# Side-chain substitutions in a minibinder against a Cytophagales four-helix bundle protein

The target was a four-helix bundle protein from Cytophagales.

Target sequence: MAKVTKFEDLKCWQLARKLTCEIFRMSREGELAKDFDTKSQFKRAGLSIMNNIAEGFGRYSNKDFLKFLDYSVASCLEVKSMSYVLLDVEYFSRDRIENLQSQTEETKATILALIKYLRNK

Starting binder sequence: LAEFFDLKNPRMAKILLEVLPEFFVFAEEDEDEEEFREIRSTLEQFPPSIKAKYASVINAMLERINEFLRRRALQ

Computed backbone of the complex, before any changes:
Amino acid sequence: MAKVTKFEDLKCWQLARKLTCEIFRMSREGELAKDFDTKSQFKRAGLSIMNNIAEGFGRYSNKDFLKFLDYSVASCLEVKSMSYVLLDVEYFSRDRIENLQSQTEETKATILALIKYLRNK
Amino acid sequence: LAEFFDLKNPRMAKILLEVLPEFFVFAEEDEDEEEFREIRSTLEQFPPSIKAKYASVINAMLERINEFLRRRALQ
């Protein structure tokens, strides 16, 4: 099993990166591509998930790492929250939004698992 | 660890299986017996259908955990 020596090794970061790539792909599609303010916020929320994991990993203390992981969880909630509006205004199909929500929940679960591990140290 | 994953969902179960090696490495580095027991408990909570589908991966992890715990008990 591979050692975790850098943030790129973390599964939660890898999933956050894949989620962010999907958010960026969606931001180039259809009506969302033309809604500059909305796509800017959507892309920023995705980037926040992965970047807070990376920044927290670089901290010396578990307490600081936990704080940044909490920010990543909050950004997952932001993505999910925005996804409901994207569905309601029909920017994307139900299937596409449900897949985004599943990816977001999967990413969040891996972050929460890491939070639990760090709290027990 | 299982509390954050809906293990009835095969995608979530697979993701948990992909994440557990990270915690295994953490437990090895820290010689953290409690963490190995947590991983073992988590593996045991998978539904029978998931245990059957991923038996090779799950049994390999269990064998390594049980070997570590056996060696630790002898020290």
């Amino acid at each position: 099993m591979a050692k975790v020596t850098k943030f790129e090794d973390l599964k939660c970061w890898q999933l956050a990166r894949k989620l962010t790539c999907e958010i960026f792909r969606m931001s180039r599609e259809g009506e969302l591509a033309k809604d500059f303010d909305t796509k800017s916020q959507f892309k920023r929320a995705g980037l926040s998930i992965m970047n807070n994991i990376a920044e927290g990993f670089g901290r010396y203390s578990n307490k600081d790492f936990l704080k940044f992981l909490d920010y990543s969880v909050a950004s997952c909630l932001e993505v999910k929250s925005m996804s409901y509006v994207l569905l309601d205004v029909e920017y994307f199909s139900r299937d596409r939004i449900e897949n985004l929500q599943s990816q977001t929940e999967e990413t969040k679960a891996t972050i929460l698992a890491l939070i639990k591990y760090l709290r027990n140290k | 660890l299982a509390e954050f994953f809906d293990l009835k969902n095969p995608r979530m179960a697979k993701i948990l299986l992909e994440v557990l090696p990270e915690f295994f490495v953490f437990a090895e580095e820290d010689e953290d017996e409690e963490e190995f027991r947590e991983i073992r408990s988590t593996l045991e909570q998978f539904p029978p259908s998931i245990k059957a589908k991923y038996a090779s991966v799950i049994n390999a992890m269990l064998e390594r955990i049980n070997e570590f715990l056996r060696r630790r008990a002898l020290q």

All structures and effects described here came from computation, and none was measured in an experiment.

## 1. E3->L

In the binder's N-terminal loop, E3 lay against target K116 and formed a salt bridge with it. With E3->L, predicted binding was much weaker, so the starting design remained the running best.

L3 found no steady partner, and binder F5, P21 and E22 each lost a contact too. Leucine cannot pair with a lysine's charge, which suggests that the salt bridge helped hold the loop in place.

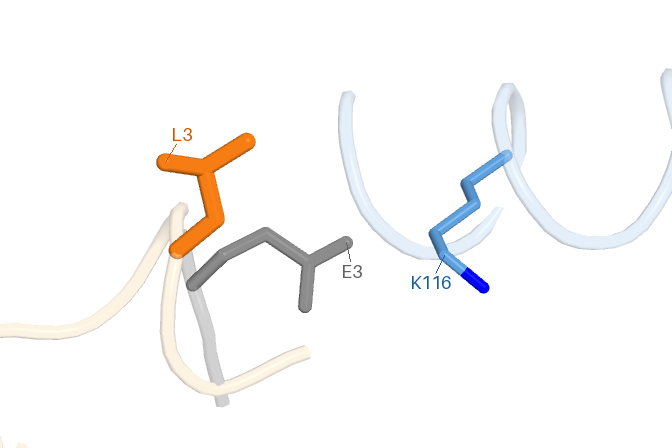
E3->L beside target K116, with the old side chain in gray, the new one in orange and the target's residues in blue. In every panel, a dashed line is a polar contact in that particular model; the discussion ignores those that don't recur across predictions.

## 2. E34->T

Binder E34, in helix 2, had no steady contact with the target. The substitution E34->T was computed to be neutral and was not kept. Threonine made no lasting contact either, so there was probably little to gain or lose.

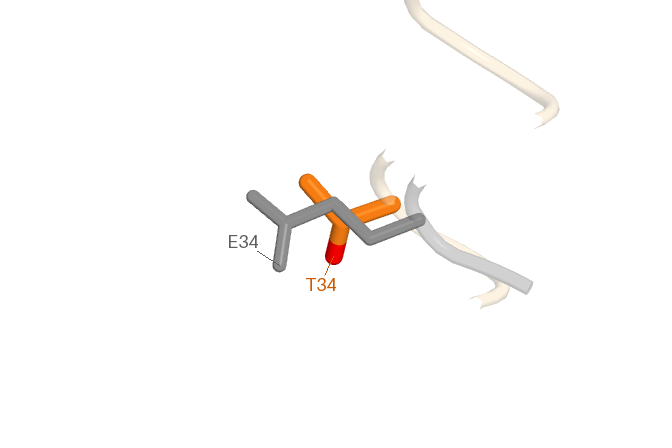
E34->T, with no target residue near enough to be drawn.

## 3. E22->Q

E22, in binder helix 1, rested on target V4, L10 and K11 and hydrogen-bonded to the K11 backbone. E22->Q left predicted binding about the same, and the running best stood.

Q22 still touched V4 and L10, and it bonded to the backbones of target D9 and K11. An amide can both donate and accept hydrogen bonds, which may be why the charge was dispensable here.

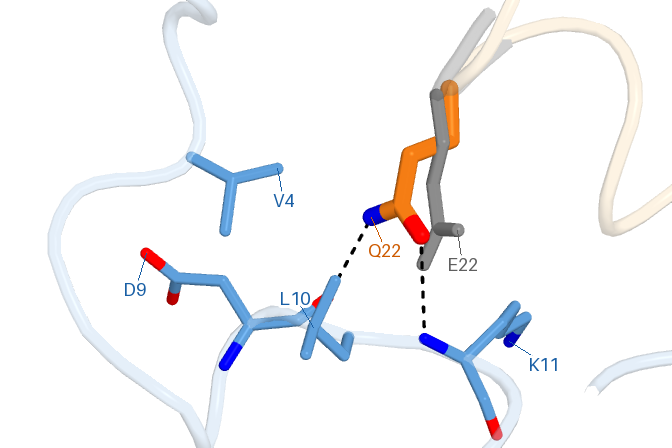
E22->Q among target V4, D9, L10 and K11.

## 4. F4->R

F4->R replaced a binder loop residue whose ring sat against target A109, L112, A113 and K116. It was predicted to destabilize the complex severely and was discarded.

The candidate could not be placed on the target with confidence, so its contacts were unknown. Small alanines leave room on a helix face for a flat ring, and a flexible, charged arginine was probably a poor fit for that mostly nonpolar patch.

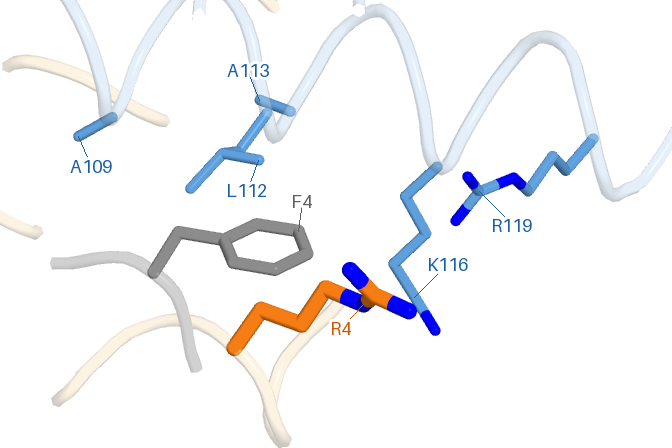
F4->R with target A109, L112, A113, K116 and R119.

## 5. R11->T

Binder R11, in helix 1, formed a salt bridge with target E106. R11->T was computed to be unfavorable, and arginine stayed.

T11 only grazed E106, and binder F5 lost its contact with target A113. Threonine is short and uncharged, so the missing ion pair was the likely cause.

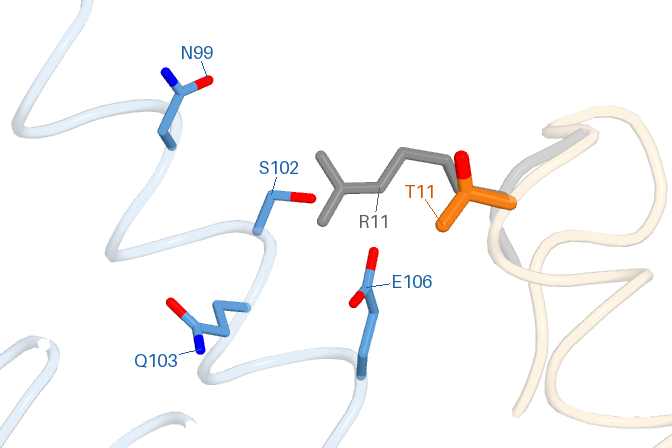
R11->T near target N99, S102, Q103 and E106.

## 6. F5->I

F5, in the binder loop, covered target A109, T110 and A113. Predicted binding became far weaker with F5->I, which was dropped.

No reliable bound arrangement emerged. Isoleucine is also hydrophobic, so the site seemingly depended on the reach or flat shape of the ring, which a beta-branched side chain lacks.

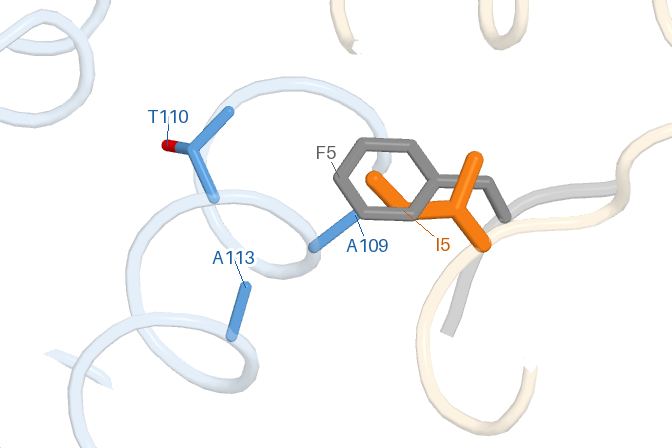
F5->I, laid onto the earlier design's pose, with target A109, T110 and A113.

## 7. E38->L

From binder helix 2, E38 made a salt bridge with target K116. E38->L was predicted to destabilize the complex and was not carried forward.

L38 merely brushed target Y117 and N120, while a hydrogen bond to Y117 passed from binder D30 to E35. As at position 3, the probable cost was taking an acidic partner away from K116.

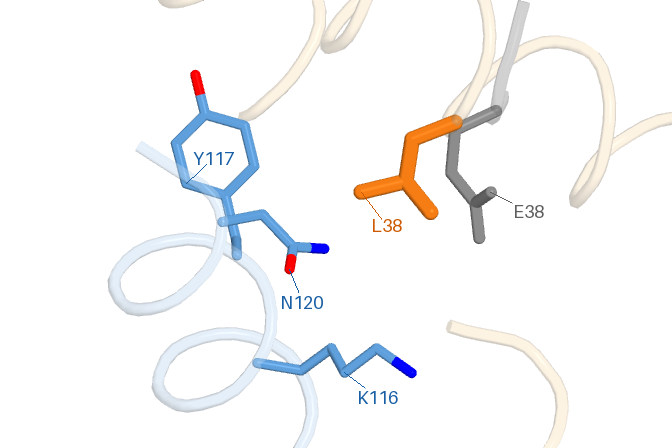
E38->L near target K116, Y117 and N120.

## 8. E35->Q

Binder E35, also in helix 2, leaned on target Y117. E35->Q made no appreciable difference to predicted binding and was set aside. Q35 touched the same tyrosine, suggesting that this contact did not need a charge.

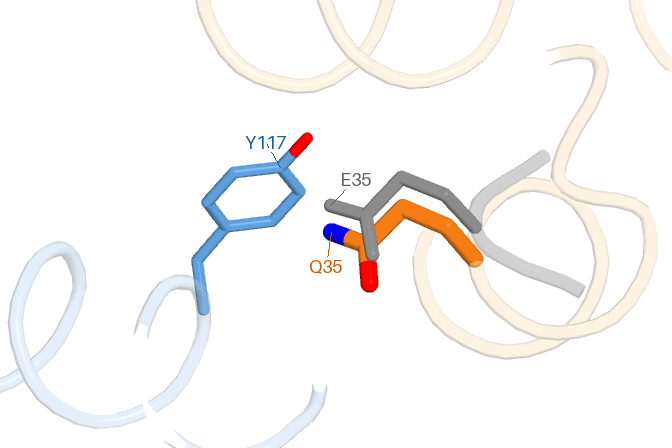
E35->Q beside target Y117.

## 9. L1->F

The binder's first residue, L1, touched target A113. L1->F was computed to be favorable, and this candidate became the running best.

F1 still rested on A113. Elsewhere, binder R11 gained a hydrogen bond to target N99 and binder F26 reached target L114, although F5 lost touch with A113. The broader ring may have covered the helix face better, but the gain could also have come from those indirect shifts.

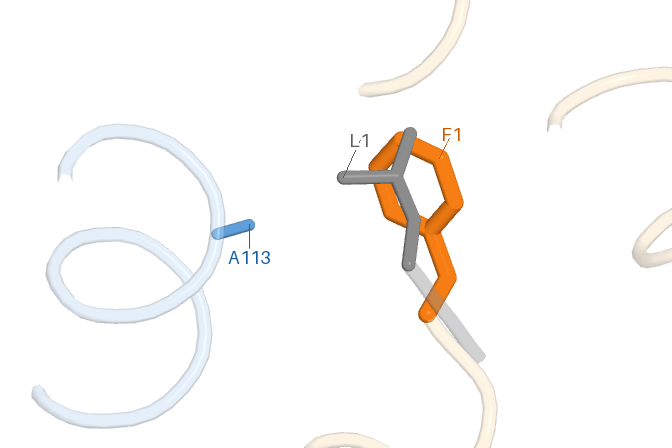
L1->F beside target A113.

## 10. I15->H, E18->Q and R64->S

This candidate combined I15->H and E18->Q in binder helix 1 with R64->S in helix 3. I15 had contacted target E106, E18 had made a salt bridge with target K11, and R64 had hardly reached target M1. Together they were computed to be strongly unfavorable, and the set was dropped.

H15 touched target K11, L15 and E106 and hydrogen-bonded to E106, Q18 hydrogen-bonded to K11, and S64 stayed marginal. Other contacts were both gained and lost. These changes did not explain so large a decline, and no single substitution could be blamed.

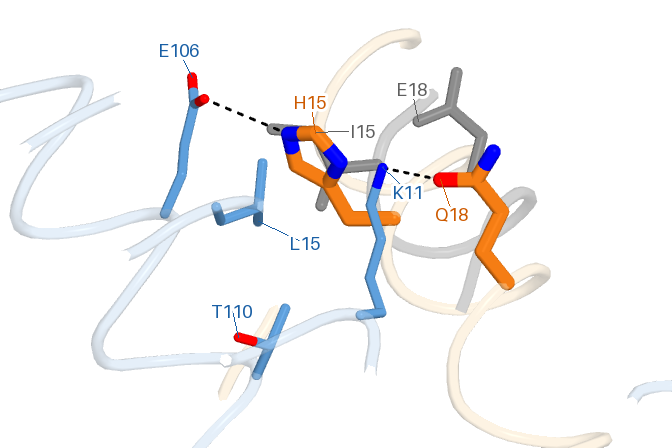
I15->H and E18->Q with target K11, L15, E106 and T110.

## 11. F4->Y, E18->K and D30->S

Binder F4 had covered target A109, L112, A113 and K116, E18 had paired with target K11, and D30 had bonded to target Y117 and K121. With F4->Y, E18->K and D30->S together, predicted binding was weaker, leaving the running best unchanged.

Y4 kept the ring's contacts, but K18 and S30 scarcely reached their former partners. Losing those polar links and placing a lysine near K11 plausibly did the harm, though a cost from the tyrosine hydroxyl could not be excluded.

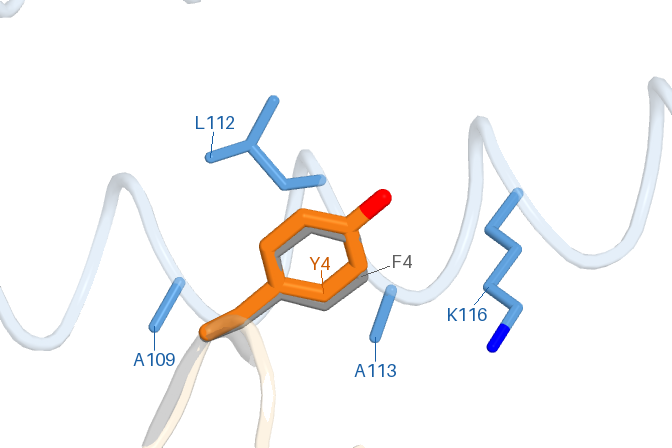
F4->Y against target A109, L112, A113 and K116.

## 12. P21->W

P21 sat within binder helix 1, against target M1. P21->W was predicted to stabilize the complex and joined F1 in the running best.

W21 itself had no steady target contact in this model. Binder F1 extended onto target K116 and Y117 and F5 regained A113, while binder R11 and E22 lost some contacts. The benefit was perhaps indirect: proline lacks the backbone NH used in helical hydrogen bonding, so replacing it may have let the helix settle differently.

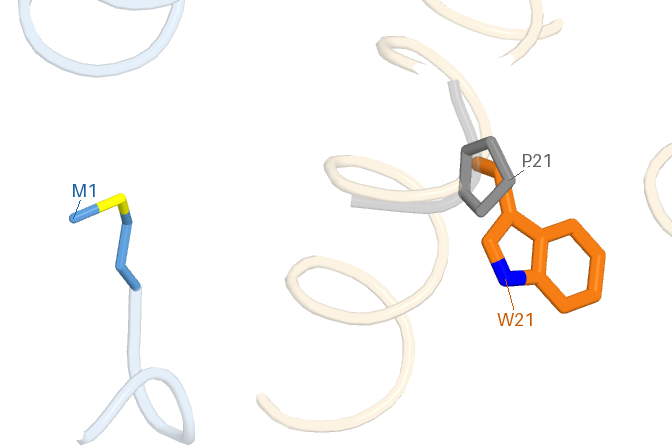
P21->W near target M1.

## 13. F26->M

In binder helix 1, F26 contacted target M1, V4 and Y117. F26->M had essentially no computed effect and was not adopted here.

M26 held on to V4 and Y117, and neighboring binder V25 picked up M1. A flexible nonpolar chain could apparently stand in for this ring.

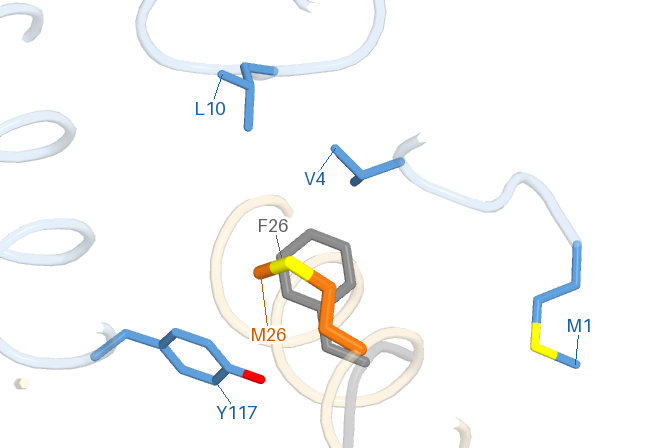
F26->M among target M1, V4, L10 and Y117.

## 14. E34->T

E34->T came up again, now on the binder carrying F1 and W21, where E34 still lacked a steady partner. Predicted binding was about the same, so glutamate remained.

T34 made no lasting contact. Binder D30 gained a salt bridge to target K121 and binder E29 lost one to target K3, changes that may have offset each other.

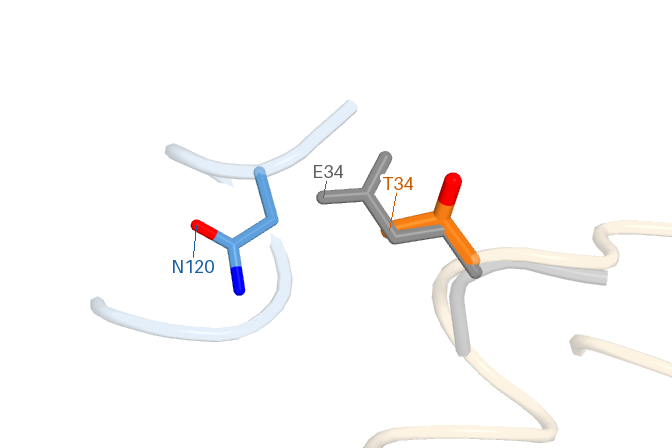
E34->T near target N120.

## 15. F1->D

Binder F1 now lay across target A113, K116 and Y117. F1->D was computed to be highly unfavorable and was rejected.

The binder adopted a different pose, with D1 forming a salt bridge to target R119. That ion pair seemingly could not make up for the nonpolar coverage that leucine or phenylalanine had supplied.

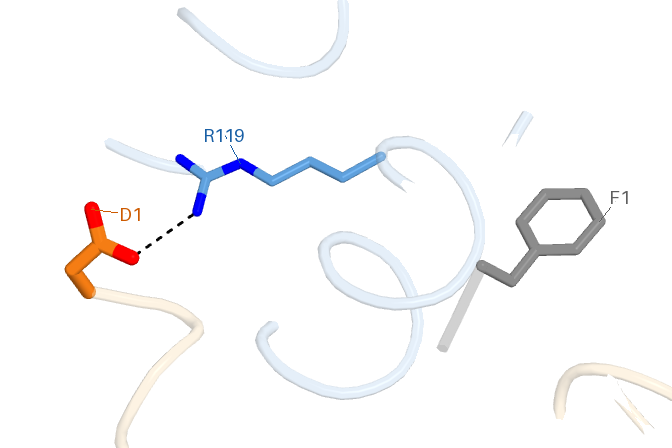
F1->D with target R119, the old binder laid onto the new pose.

## 16. R11->Y, E22->V and E35->M

Binder R11 had paired with target E106, E22 had touched target L10 and bonded to the K11 backbone, and E35 had rested on target Y117. The combination of R11->Y, E22->V and E35->M was predicted to destabilize the complex greatly, and none was kept.

Y11, V22 and M35 lay against target E106, V4 and Y117, respectively, but the salt bridge and backbone hydrogen bond were gone. Trading polar bonds for simple packing was a likely cause, consistent with R11->T, although the individual effects were not separable.

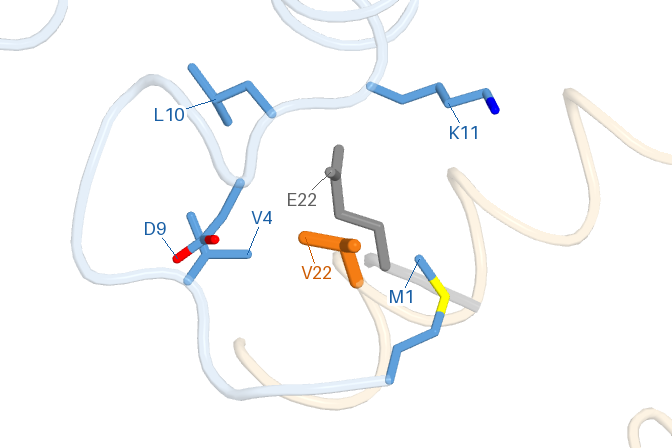
E22->V with target M1, V4, D9, L10 and K11.

## 17. E18->Q, F26->M and E35->N

Binder E18 had formed a salt bridge with target K11, F26 had touched target M1, V4 and Y117, and E35 had also touched Y117. With E18->Q, F26->M and E35->N, predicted binding was stronger, and all three entered the running best.

Q18 hydrogen-bonded to K11, and M26 lay against V4 and Y117. N35 kept the Y117 contact while adding hydrogen bonds to its backbone and to target N120. Binder A27 also engaged Y117, and D30 replaced D32 as the partner of target K121.

The richer bonding around Y117 was a plausible reason, particularly as F26->M alone had been neutral. However, E35->N was never tested alone, so the credit belonged to the set.

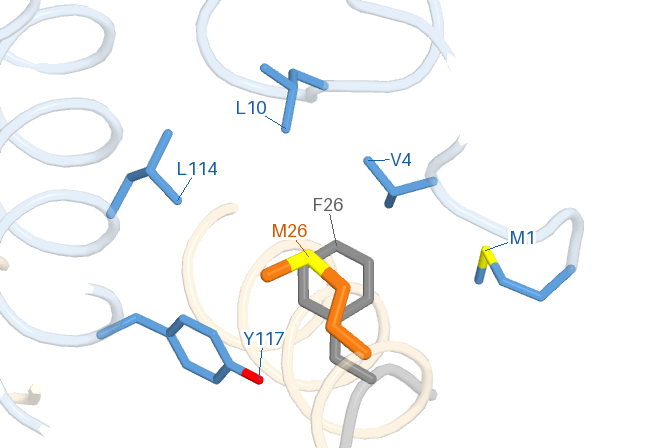
F26->M with target M1, V4, L10, L114 and Y117.

## 18. W21->Y

In the running best, binder W21 now contacted target M1. W21->Y was computed to be roughly neutral, and tryptophan stayed.

Y21 touched target A2 instead. The similar result for both rings fitted the idea that removing proline mattered more than any particular contact.

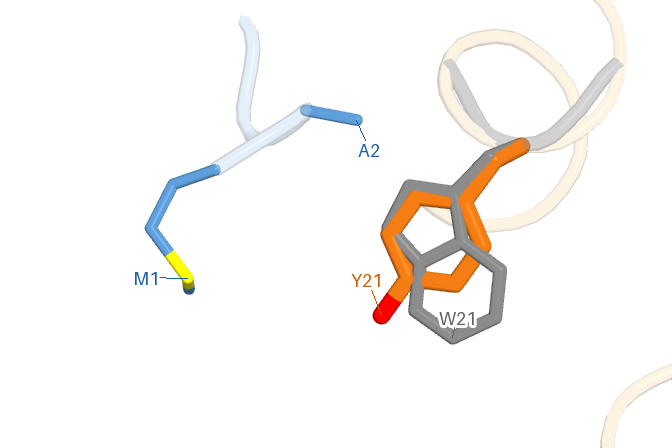
W21->Y beside target M1 and A2.

## 19. I15->T, E22->Q and S56->D

Binder I15 had touched target L15 and E106, E22 had engaged target V4, L10 and the K11 backbone, and S56 in helix 3 had no steady partner. I15->T, E22->Q and S56->D together left predicted binding about level and were not retained.

T15 hydrogen-bonded to E106 but lost L15, Q22 bonded to the target D9 and K11 backbones, and D56 stayed out of the interface. New hydrogen bonds may have balanced the lost packing.

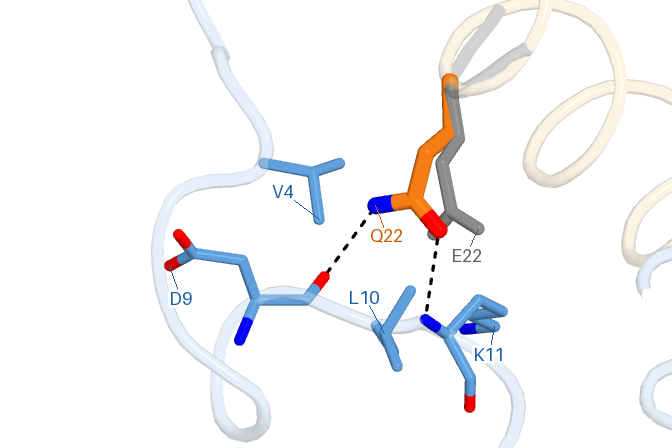
E22->Q near target V4, D9, L10 and K11.

## The resulting design and what the target favored

Candidate 17 was the best overall, carrying L1->F, E18->Q, P21->W, F26->M and E35->N. Its predicted binding was far stronger than that of the starting design, and its interface was modelled with confidence.

Final binder sequence: FAEFFDLKNPRMAKILLQVLWEFFVMAEEDEDEENFREIRSTLEQFPPSIKAKYASVINAMLERINEFLRRRALQ

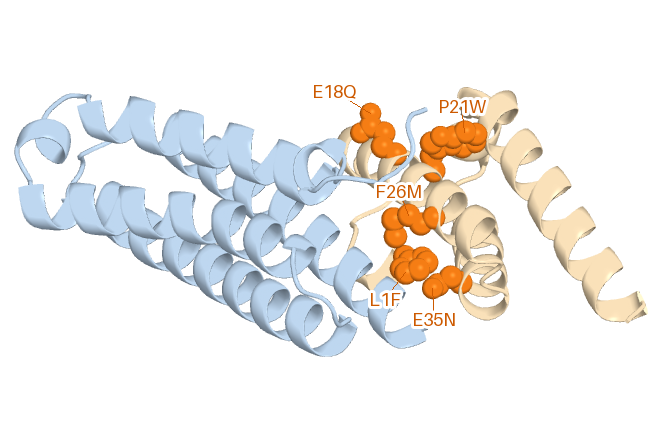
The whole final complex, with the target in pale blue, the binder in pale orange and the side chains that differ from the start as orange spheres.

The predictions favored phenylalanines at binder positions 1, 4 and 5, covering the target helix from A109 to Y117. Around that patch they favored complementary charges, with binder E3 and E38 facing target K116 and binder R11 facing target E106.

Along binder helix 1, the best model used I15, V19, F23 and M26 for packing, and an aromatic residue at 21 was preferred to proline. Position 18 suited a hydrogen-bonding partner for target K11, while 22 accepted glutamate or glutamine to bond with the target backbone. In helix 2, asparagine at 35 linked to target Y117 and N120 as part of a favorable combination.

The predictions argued against putting aspartate at 1, arginine at 4 or isoleucine at 5, and against removing the salt bridges to target K116 and E106. Extra hydrophobicity was no substitute for those ion pairs.